Nanobody mutations against a Parcubacteria HEPN domain protein

The starting design is a 121-residue nanobody that sits against a largely helical surface of a HEPN domain-containing protein from the Parcubacteria group, mainly through CDR2. All structures and binding effects here are computed, not measured, and may be mistaken.

Target: MSDKFLPKELVTEEWFKKAYDDELNAKSILKHKDGTPGGACFLAQQMAEKLFKAVLVFKEGRFPKIHNVVKLLKLIIKTDIDFKELEEEAVILNDFYITSRYPDDMQEFSWQDAEEAFDAAEKIKKFVFKKLKK

Starting nanobody: QVQLVESGGGLVQAGGSLRLSCAASGFDGPGIGYYWYRQAPGKEREWVAAISLYLGITRYADSVKGRFTISRDNAKNTVYLQMNSLKPEDTAVYYCNVIVIWGGGGYTNYWGQGTQVTVSA

A model of the two together, with the target as the first chain:
Amino acid sequence: MSDKFLPKELVTEEWFKKAYDDELNAKSILKHKDGTPGGACFLAQQMAEKLFKAVLVFKEGRFPKIHNVVKLLKLIIKTDIDFKELEEEAVILNDFYITSRYPDDMQEFSWQDAEEAFDAAEKIKKFVFKKLKK
Amino acid sequence: QVQLVESGGGLVQAGGSLRLSCAASGFDGPGIGYYWYRQAPGKEREWVAAISLYLGITRYADSVKGRFTISRDNAKNTVYLQMNSLKPEDTAVYYCNVIVIWGGGGYTNYWGQGTQVTVSA
Repeated sequence: MSDKFLPKELVTEEWFKKAYDDELNAKSILKHKDGTPGGACFLAQQMAEKLFKAVLVFKEGRFPKIHNVVKLLKLIIKTDIDFKELEEEAVILNDFYITSRYPDDMQEFSWQDAEEAFDAAEKIKKFVFKKLKK
Repeated sequence: QVQLVESGGGLVQAGGSLRLSCAASGFDGPGIGYYWYRQAPGKEREWVAAISLYLGITRYADSVKGRFTISRDNAKNTVYLQMNSLKPEDTAVYYCNVIVIWGGGGYTNYWGQGTQVTVSA
């Protein structure tokens, strides 16, 4: 029953599901302001990381254990140059990931930062699905 | 809580067409894969078609390739089976099945109650 798809296709779908969960949580925080802007920024970065891992599993059958979305994107660009379109978005989100992990030296995030992060992640999502959906 | 409701079955002459629908409700997100199965009288249930949720990858049993098309509407959580060039051997109860994949790799299967398709000679 579940074996009608290739294993890499199933793992790709699992990564998309995980990214979808991050998207829903980030949307809720942004809509209701019932979390923190930093939390929304982190979820947006996590969403993009999972989307890029889904692309790598789909194209190559595996993904590296890397959290840096700029590095993940560089790996994808090696086999699909069109993904260069996402370089700015990856940089934006990577900066949120680095600064959100260590509270002792981080700048406070605004709701405008959170909206920017989420918009970057949404652009990545739209691009990924356009490239991979048939 | 999860419900799958099939519709669109009926009686049709050989060579005709039917479109089956499966409306899904009661879970927080789309399933990961949608499947159609069928069971003719006195036979085991057999797989017919599958579509993956996010990528839309389609697969078909050899007996229906070129005649049946699976599709879905993500916004409505609905999957369709367009059946063309129907043959008497397509007569069966058609079941919708959805698979939801959990974190950690577990699966949950949900089944509809089925819709009868009868193809007369």

Numbering is sequential along each chain, not an antibody scheme, and mutations always refer to the binder. Binder S52 and the backbone of residues 53 to 55 hydrogen bond to target E13, while Y54 and L55 cover target F16. Binder R59 forms a salt bridge with target E9. Each mutant is compared with the template, the best design so far.

We begin with Y35M+I101D. Y35 in CDR1 rests on target K4 and F5, and I101 in CDR3 on target E14. The mutant is predicted to grip about the same, so the template stays. M35 reaches target S2 and K4, while D101 puts like charge near E14. Added contacts from binder L55 and Y107 may offset that repulsion.

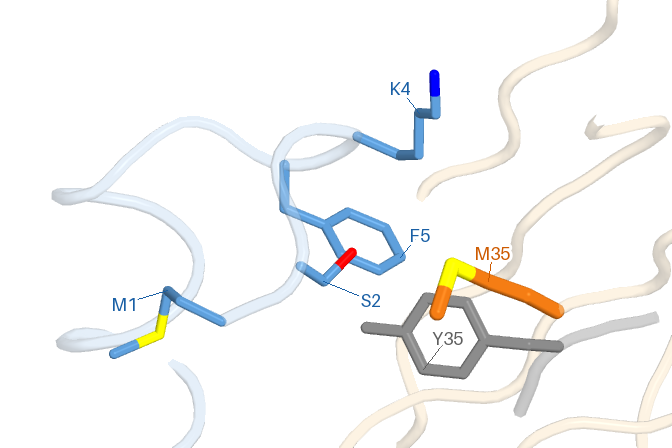
Y35M near target S2, K4 and F5, with the old side chain gray, the new one orange and target residues blue. These views use one predicted model apiece and draw its polar contacts as dashes; some don't hold up in repeat predictions, and the text doesn't count them.

S52G+L53R+Y54H changes three CDR2 residues that hydrogen bond to target E13, with Y54 also covering target F16 and K17. This variant is predicted to be a far weaker binder. It has no reliable placement on the target. Losing the serine hydroxyl and shrinking the aromatic ring could both undermine the loop's hold.

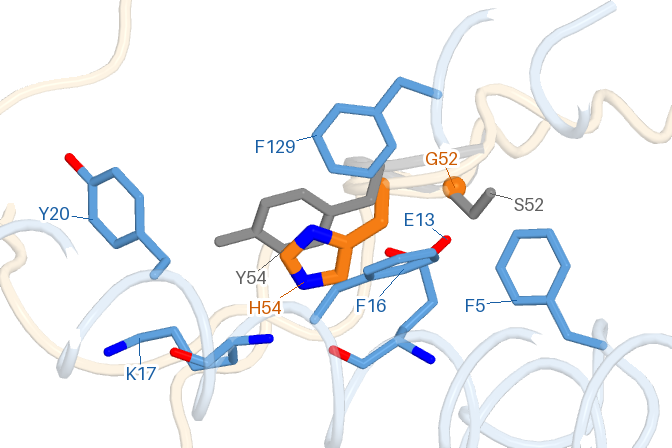
Y54H and S52G laid onto the template's pose, near target E13, F16 and K17.

In G105S+Y107F, both positions are in CDR3: G105 has no lasting target contact and Y107 only grazes target E14. The change badly hurts predicted binding, leaving the pose uncertain. The contacts don't explain this, though the loop might need glycine's flexibility.

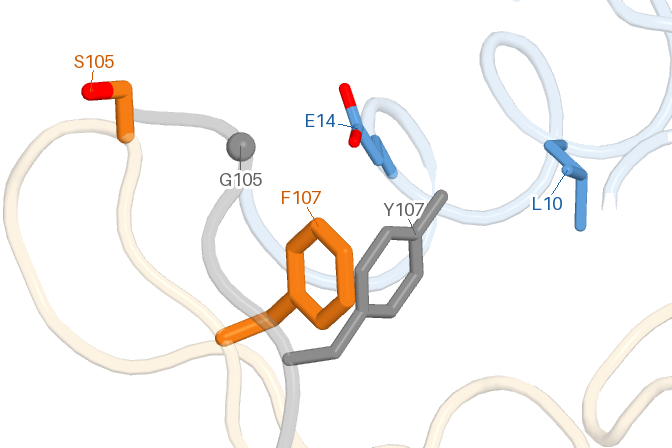
Y107F and G105S with target L10 and E14.

A50G+Y54R replaces an alanine touching target F5 and the tyrosine over target F16 and K17. It is likely very detrimental to binding, and no dependable pose emerges. Arginine would bring positive charge toward K17, and glycine removes a small hydrophobic contact, so either could contribute.

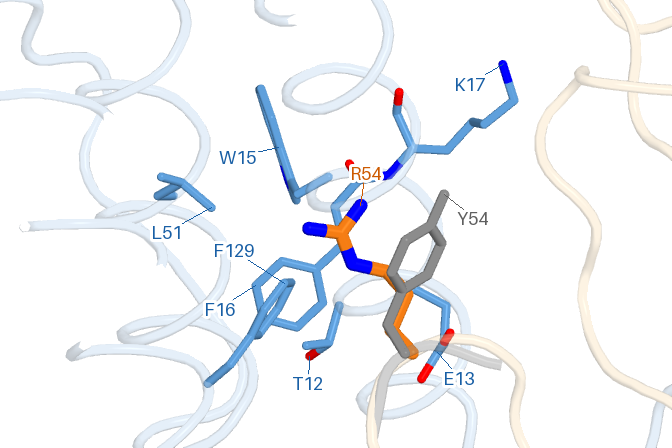
Y54R laid onto the template's pose, near target E13, F16 and K17.

A50W+I57Y enlarges two residues that touch target F5, with I57 also meeting target E9. Here we expect much looser binding. The complex is too uncertain to read contacts from, but two added aromatics may crowd this side of CDR2.

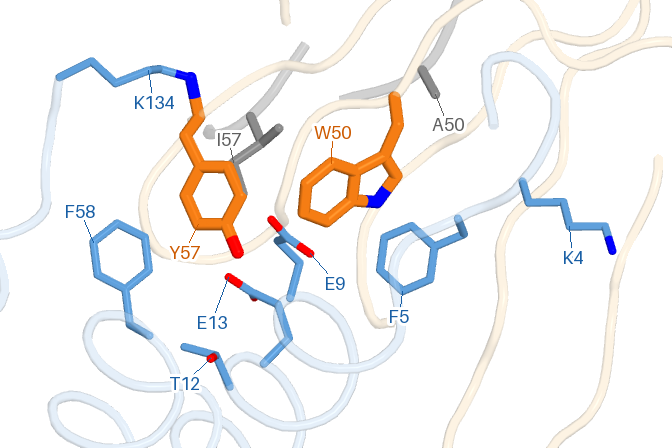
I57Y and A50W with target K4, F5 and E9.

For I51M+Y107R, the old residues just brush target F5 and E14, respectively. The pair outperforms the template in predicted binding and is carried forward. M51 remains marginal, while R107 makes a salt bridge to E14. That charge pairing is the plausible reason, although the mutations are not separated.

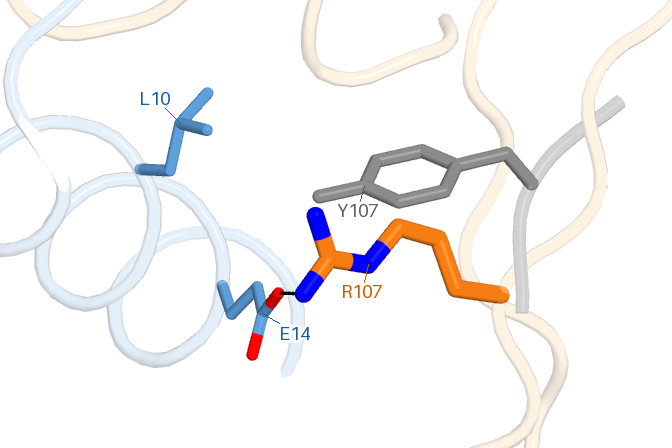
Y107R beside target L10 and E14.

Y35F+N109Y alters the tyrosine on target K4 and F5 and a CDR3 asparagine with no consistent contact. The mutant is predicted to grip better and becomes the template. F35 keeps both partners, Y109 reaches target M1, and binder R107 now lies along target L10 and E14. The broader contact surface probably helps.

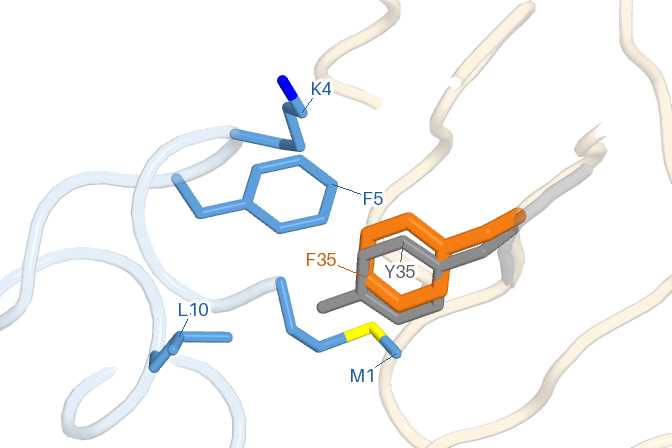
Y35F with target M1, K4 and F5.

S52Y+L53S+Y54E acts on the loop holding target E13, where Y54 now spans target F16, K17, Y20 and F129. This is a far weaker binder in the prediction. E54 gains a salt bridge to target K133, but the pose shifts, S52's hydrogen bond is gone, and binder F35 leaves target K4 and F5. One charge pair apparently cannot make up for those losses and the missing ring at 54.

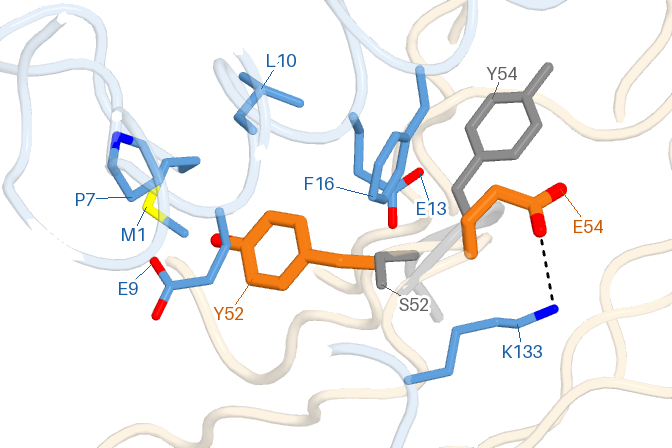
Y54E and S52Y with target E9, E13, F16 and K133.

In A50D+S52T, both old residues touch target F5, and S52 hydrogen bonds to target E13. The change hurts computed binding severely. D50 holds no stable contact, and T52 touches E13 without that bond. Putting a carboxylate where alanine met a hydrophobic ring seems the likelier problem.

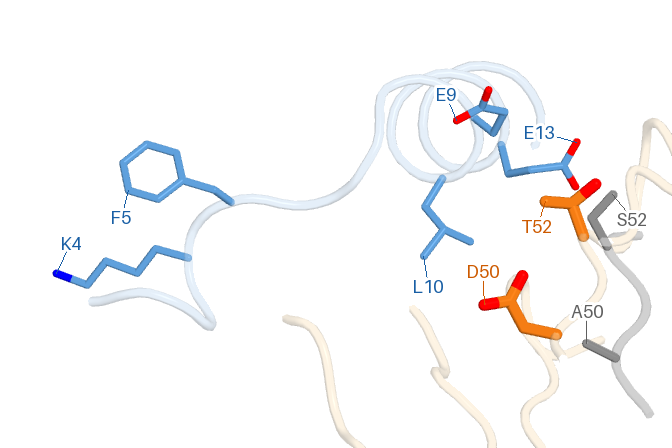
S52T and A50D near target F5, E9 and E13.

G29K+R59L+I101P replaces a glycine skimming target Y20, the arginine bonded to target E9 and the K4 backbone, and the isoleucine on target E14. It is likely detrimental to binding. K29 pairs with target D21 but sits near the like-charged K17. L59 touches target K4 and F5, and P101 touches E14 and K17. Repulsion and the lost E9 salt bridge may outweigh these gains.

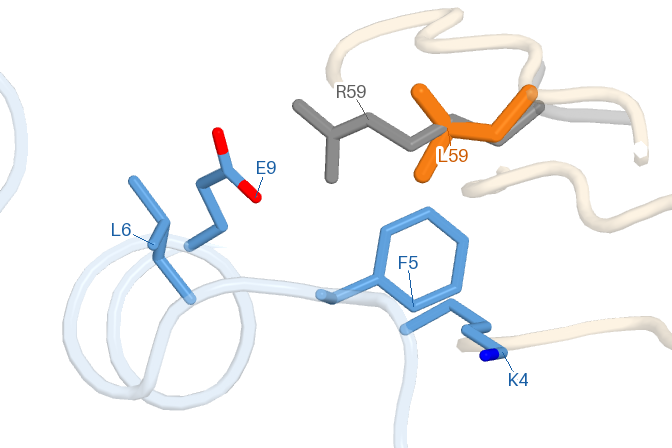
R59L with target K4, F5 and E9.

With M51F+R107V, we change a methionine at the fringe of target F5 and the arginine on target L10 and E14. Much looser binding is predicted, with no trustworthy pose. Valine cannot pair with E14, and phenylalanine might disturb the base of CDR2.

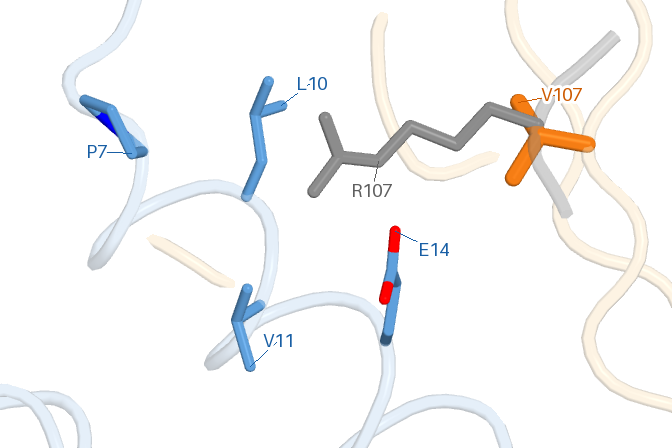
R107V laid onto the template's pose, near target L10 and E14.

G29S+S52T+L53V involves the glycine near target Y20, the serine on target F5 and E13, and a leucine whose backbone binds E13. The set outperforms the template in predicted binding and replaces it. S29 hydrogen bonds to target K17 and rests on Y20, T52 touches target L6 and E13, and V53 keeps the backbone bond. Binder I101 adds a backbone hydrogen bond to K17, so better engagement of that lysine may explain the gain. Evidently the hydrogen bond from position 52 is dispensable here.

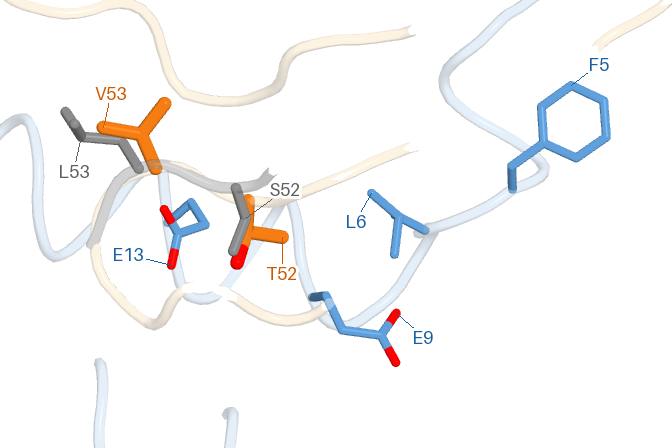
S52T and L53V with target F5, L6 and E13.

L55K+R59H replaces the leucine nestled among target F16, F58, F129 and L132 and the arginine paired with target E9. The mutant is predicted to grip far worse, and its placement is unresolved. Lysine would put charge into a hydrophobic patch, while the shorter, mostly neutral histidine is a poor partner for E9.

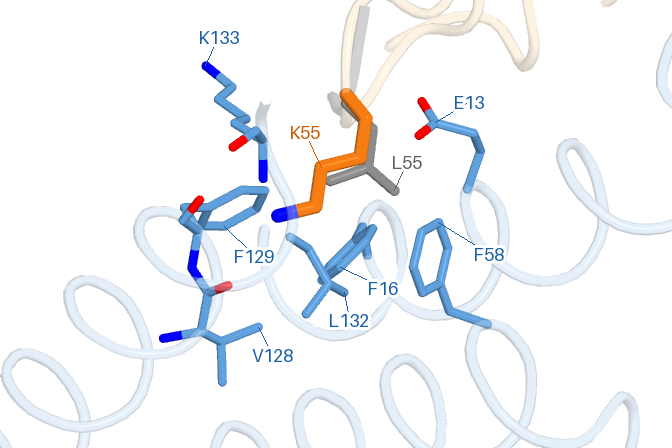
L55K laid onto the template's pose, near target F16, F58, F129 and L132.

In V53M+R107G, V53 binds target E13 through its backbone, and R107 now bridges to target D3 and E14 while touching L10. The variant is a weaker predicted binder. M53 preserves the backbone bond, but G107 loses the arginine's contacts and binder I101 loses its bond to target K17. The missing salt bridges are the probable cause.

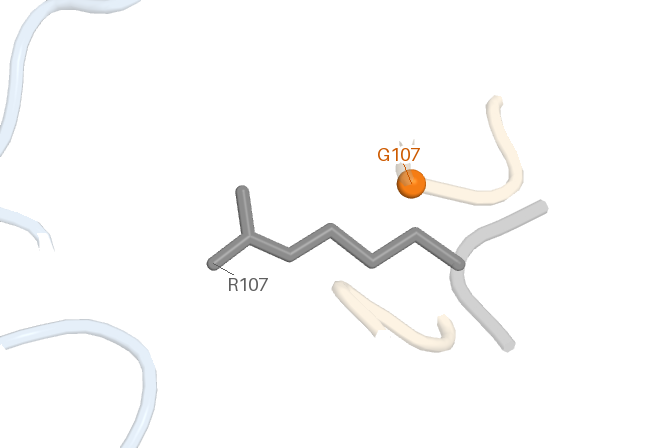
R107G, with the template laid onto the mutant's pose and no target residue close enough to draw.

L55S+I101L changes the leucine in the hydrophobic patch around target F16 and the isoleucine on target E14 and K17. This hurts modelled binding. S55 adds a hydrogen bond to target E13 but gives up the patch, and L101 keeps only E14. As with lysine, the result suggests position 55 needs a nonpolar side chain.

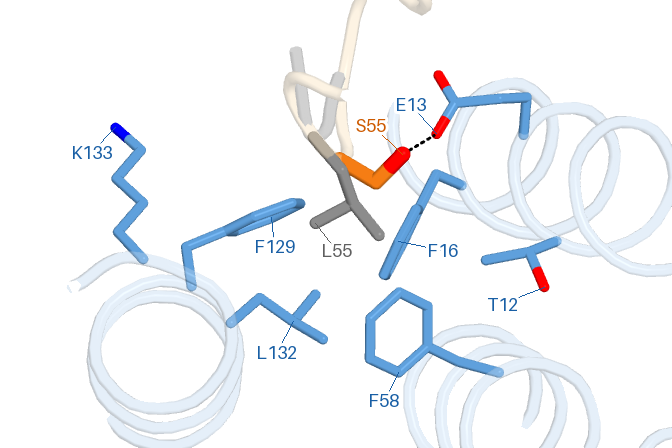
L55S with target E13, F16, F58 and L132.

A50W+M51S starts from an alanine resting on target L6 and a methionine just grazing it. The pair is likely detrimental to binding. W50 meets target P7 and E9 instead, S51 has no regular contact, and binder S29 and P30 slip off target Y20. The larger ring may nudge the nanobody out of position.

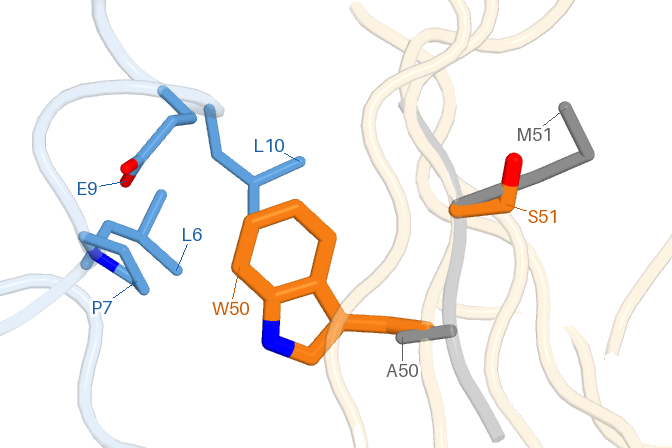
A50W and M51S near target L6, P7 and E9.

The best design overall is therefore G29S+Y35F+I51M+S52T+L53V+Y107R+N109Y. It is predicted to bind far better than the start, with a confidently modelled interface.

Final nanobody: QVQLVESGGGLVQAGGSLRLSCAASGFDSPGIGYFWYRQAPGKEREWVAAMTVYLGITRYADSVKGRFTISRDNAKNTVYLQMNSLKPEDTAVYYCNVIVIWGGGGRTYYWGQGTQVTVSA

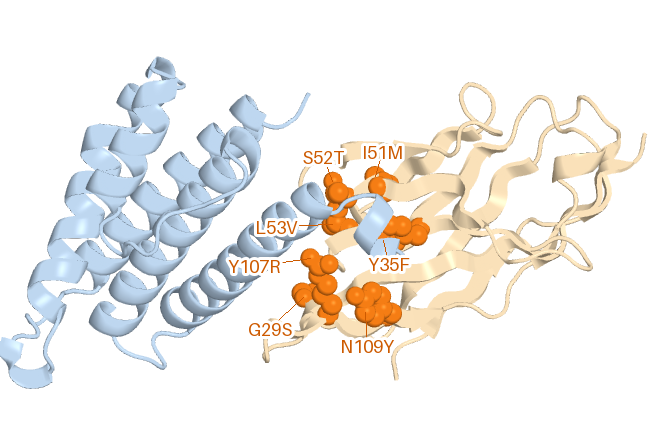
The final complex, with the target pale blue, the binder pale orange and mutated side chains as orange spheres.

The predictions favor a CDR2 backbone that hydrogen bonds to target E13 through binder positions 53 to 55, with an aromatic at 54 and leucine at 55 covering the hydrophobic patch around target F16. They favor arginines at binder 59 and 107 facing acidic target E9, D3 and E14. Around that core, they favor a small polar residue at 29 and isoleucine at 101 for target K17, aromatics at 35 and 109 for the target's N-terminus, and small residues at 50 and 52.

They argue against charge at binder 54 or 55, bulk or charge at 50, and removing either arginine. Replacing G105 also deserves caution. Since every mutant combines mutations, these preferences for individual positions remain inferences.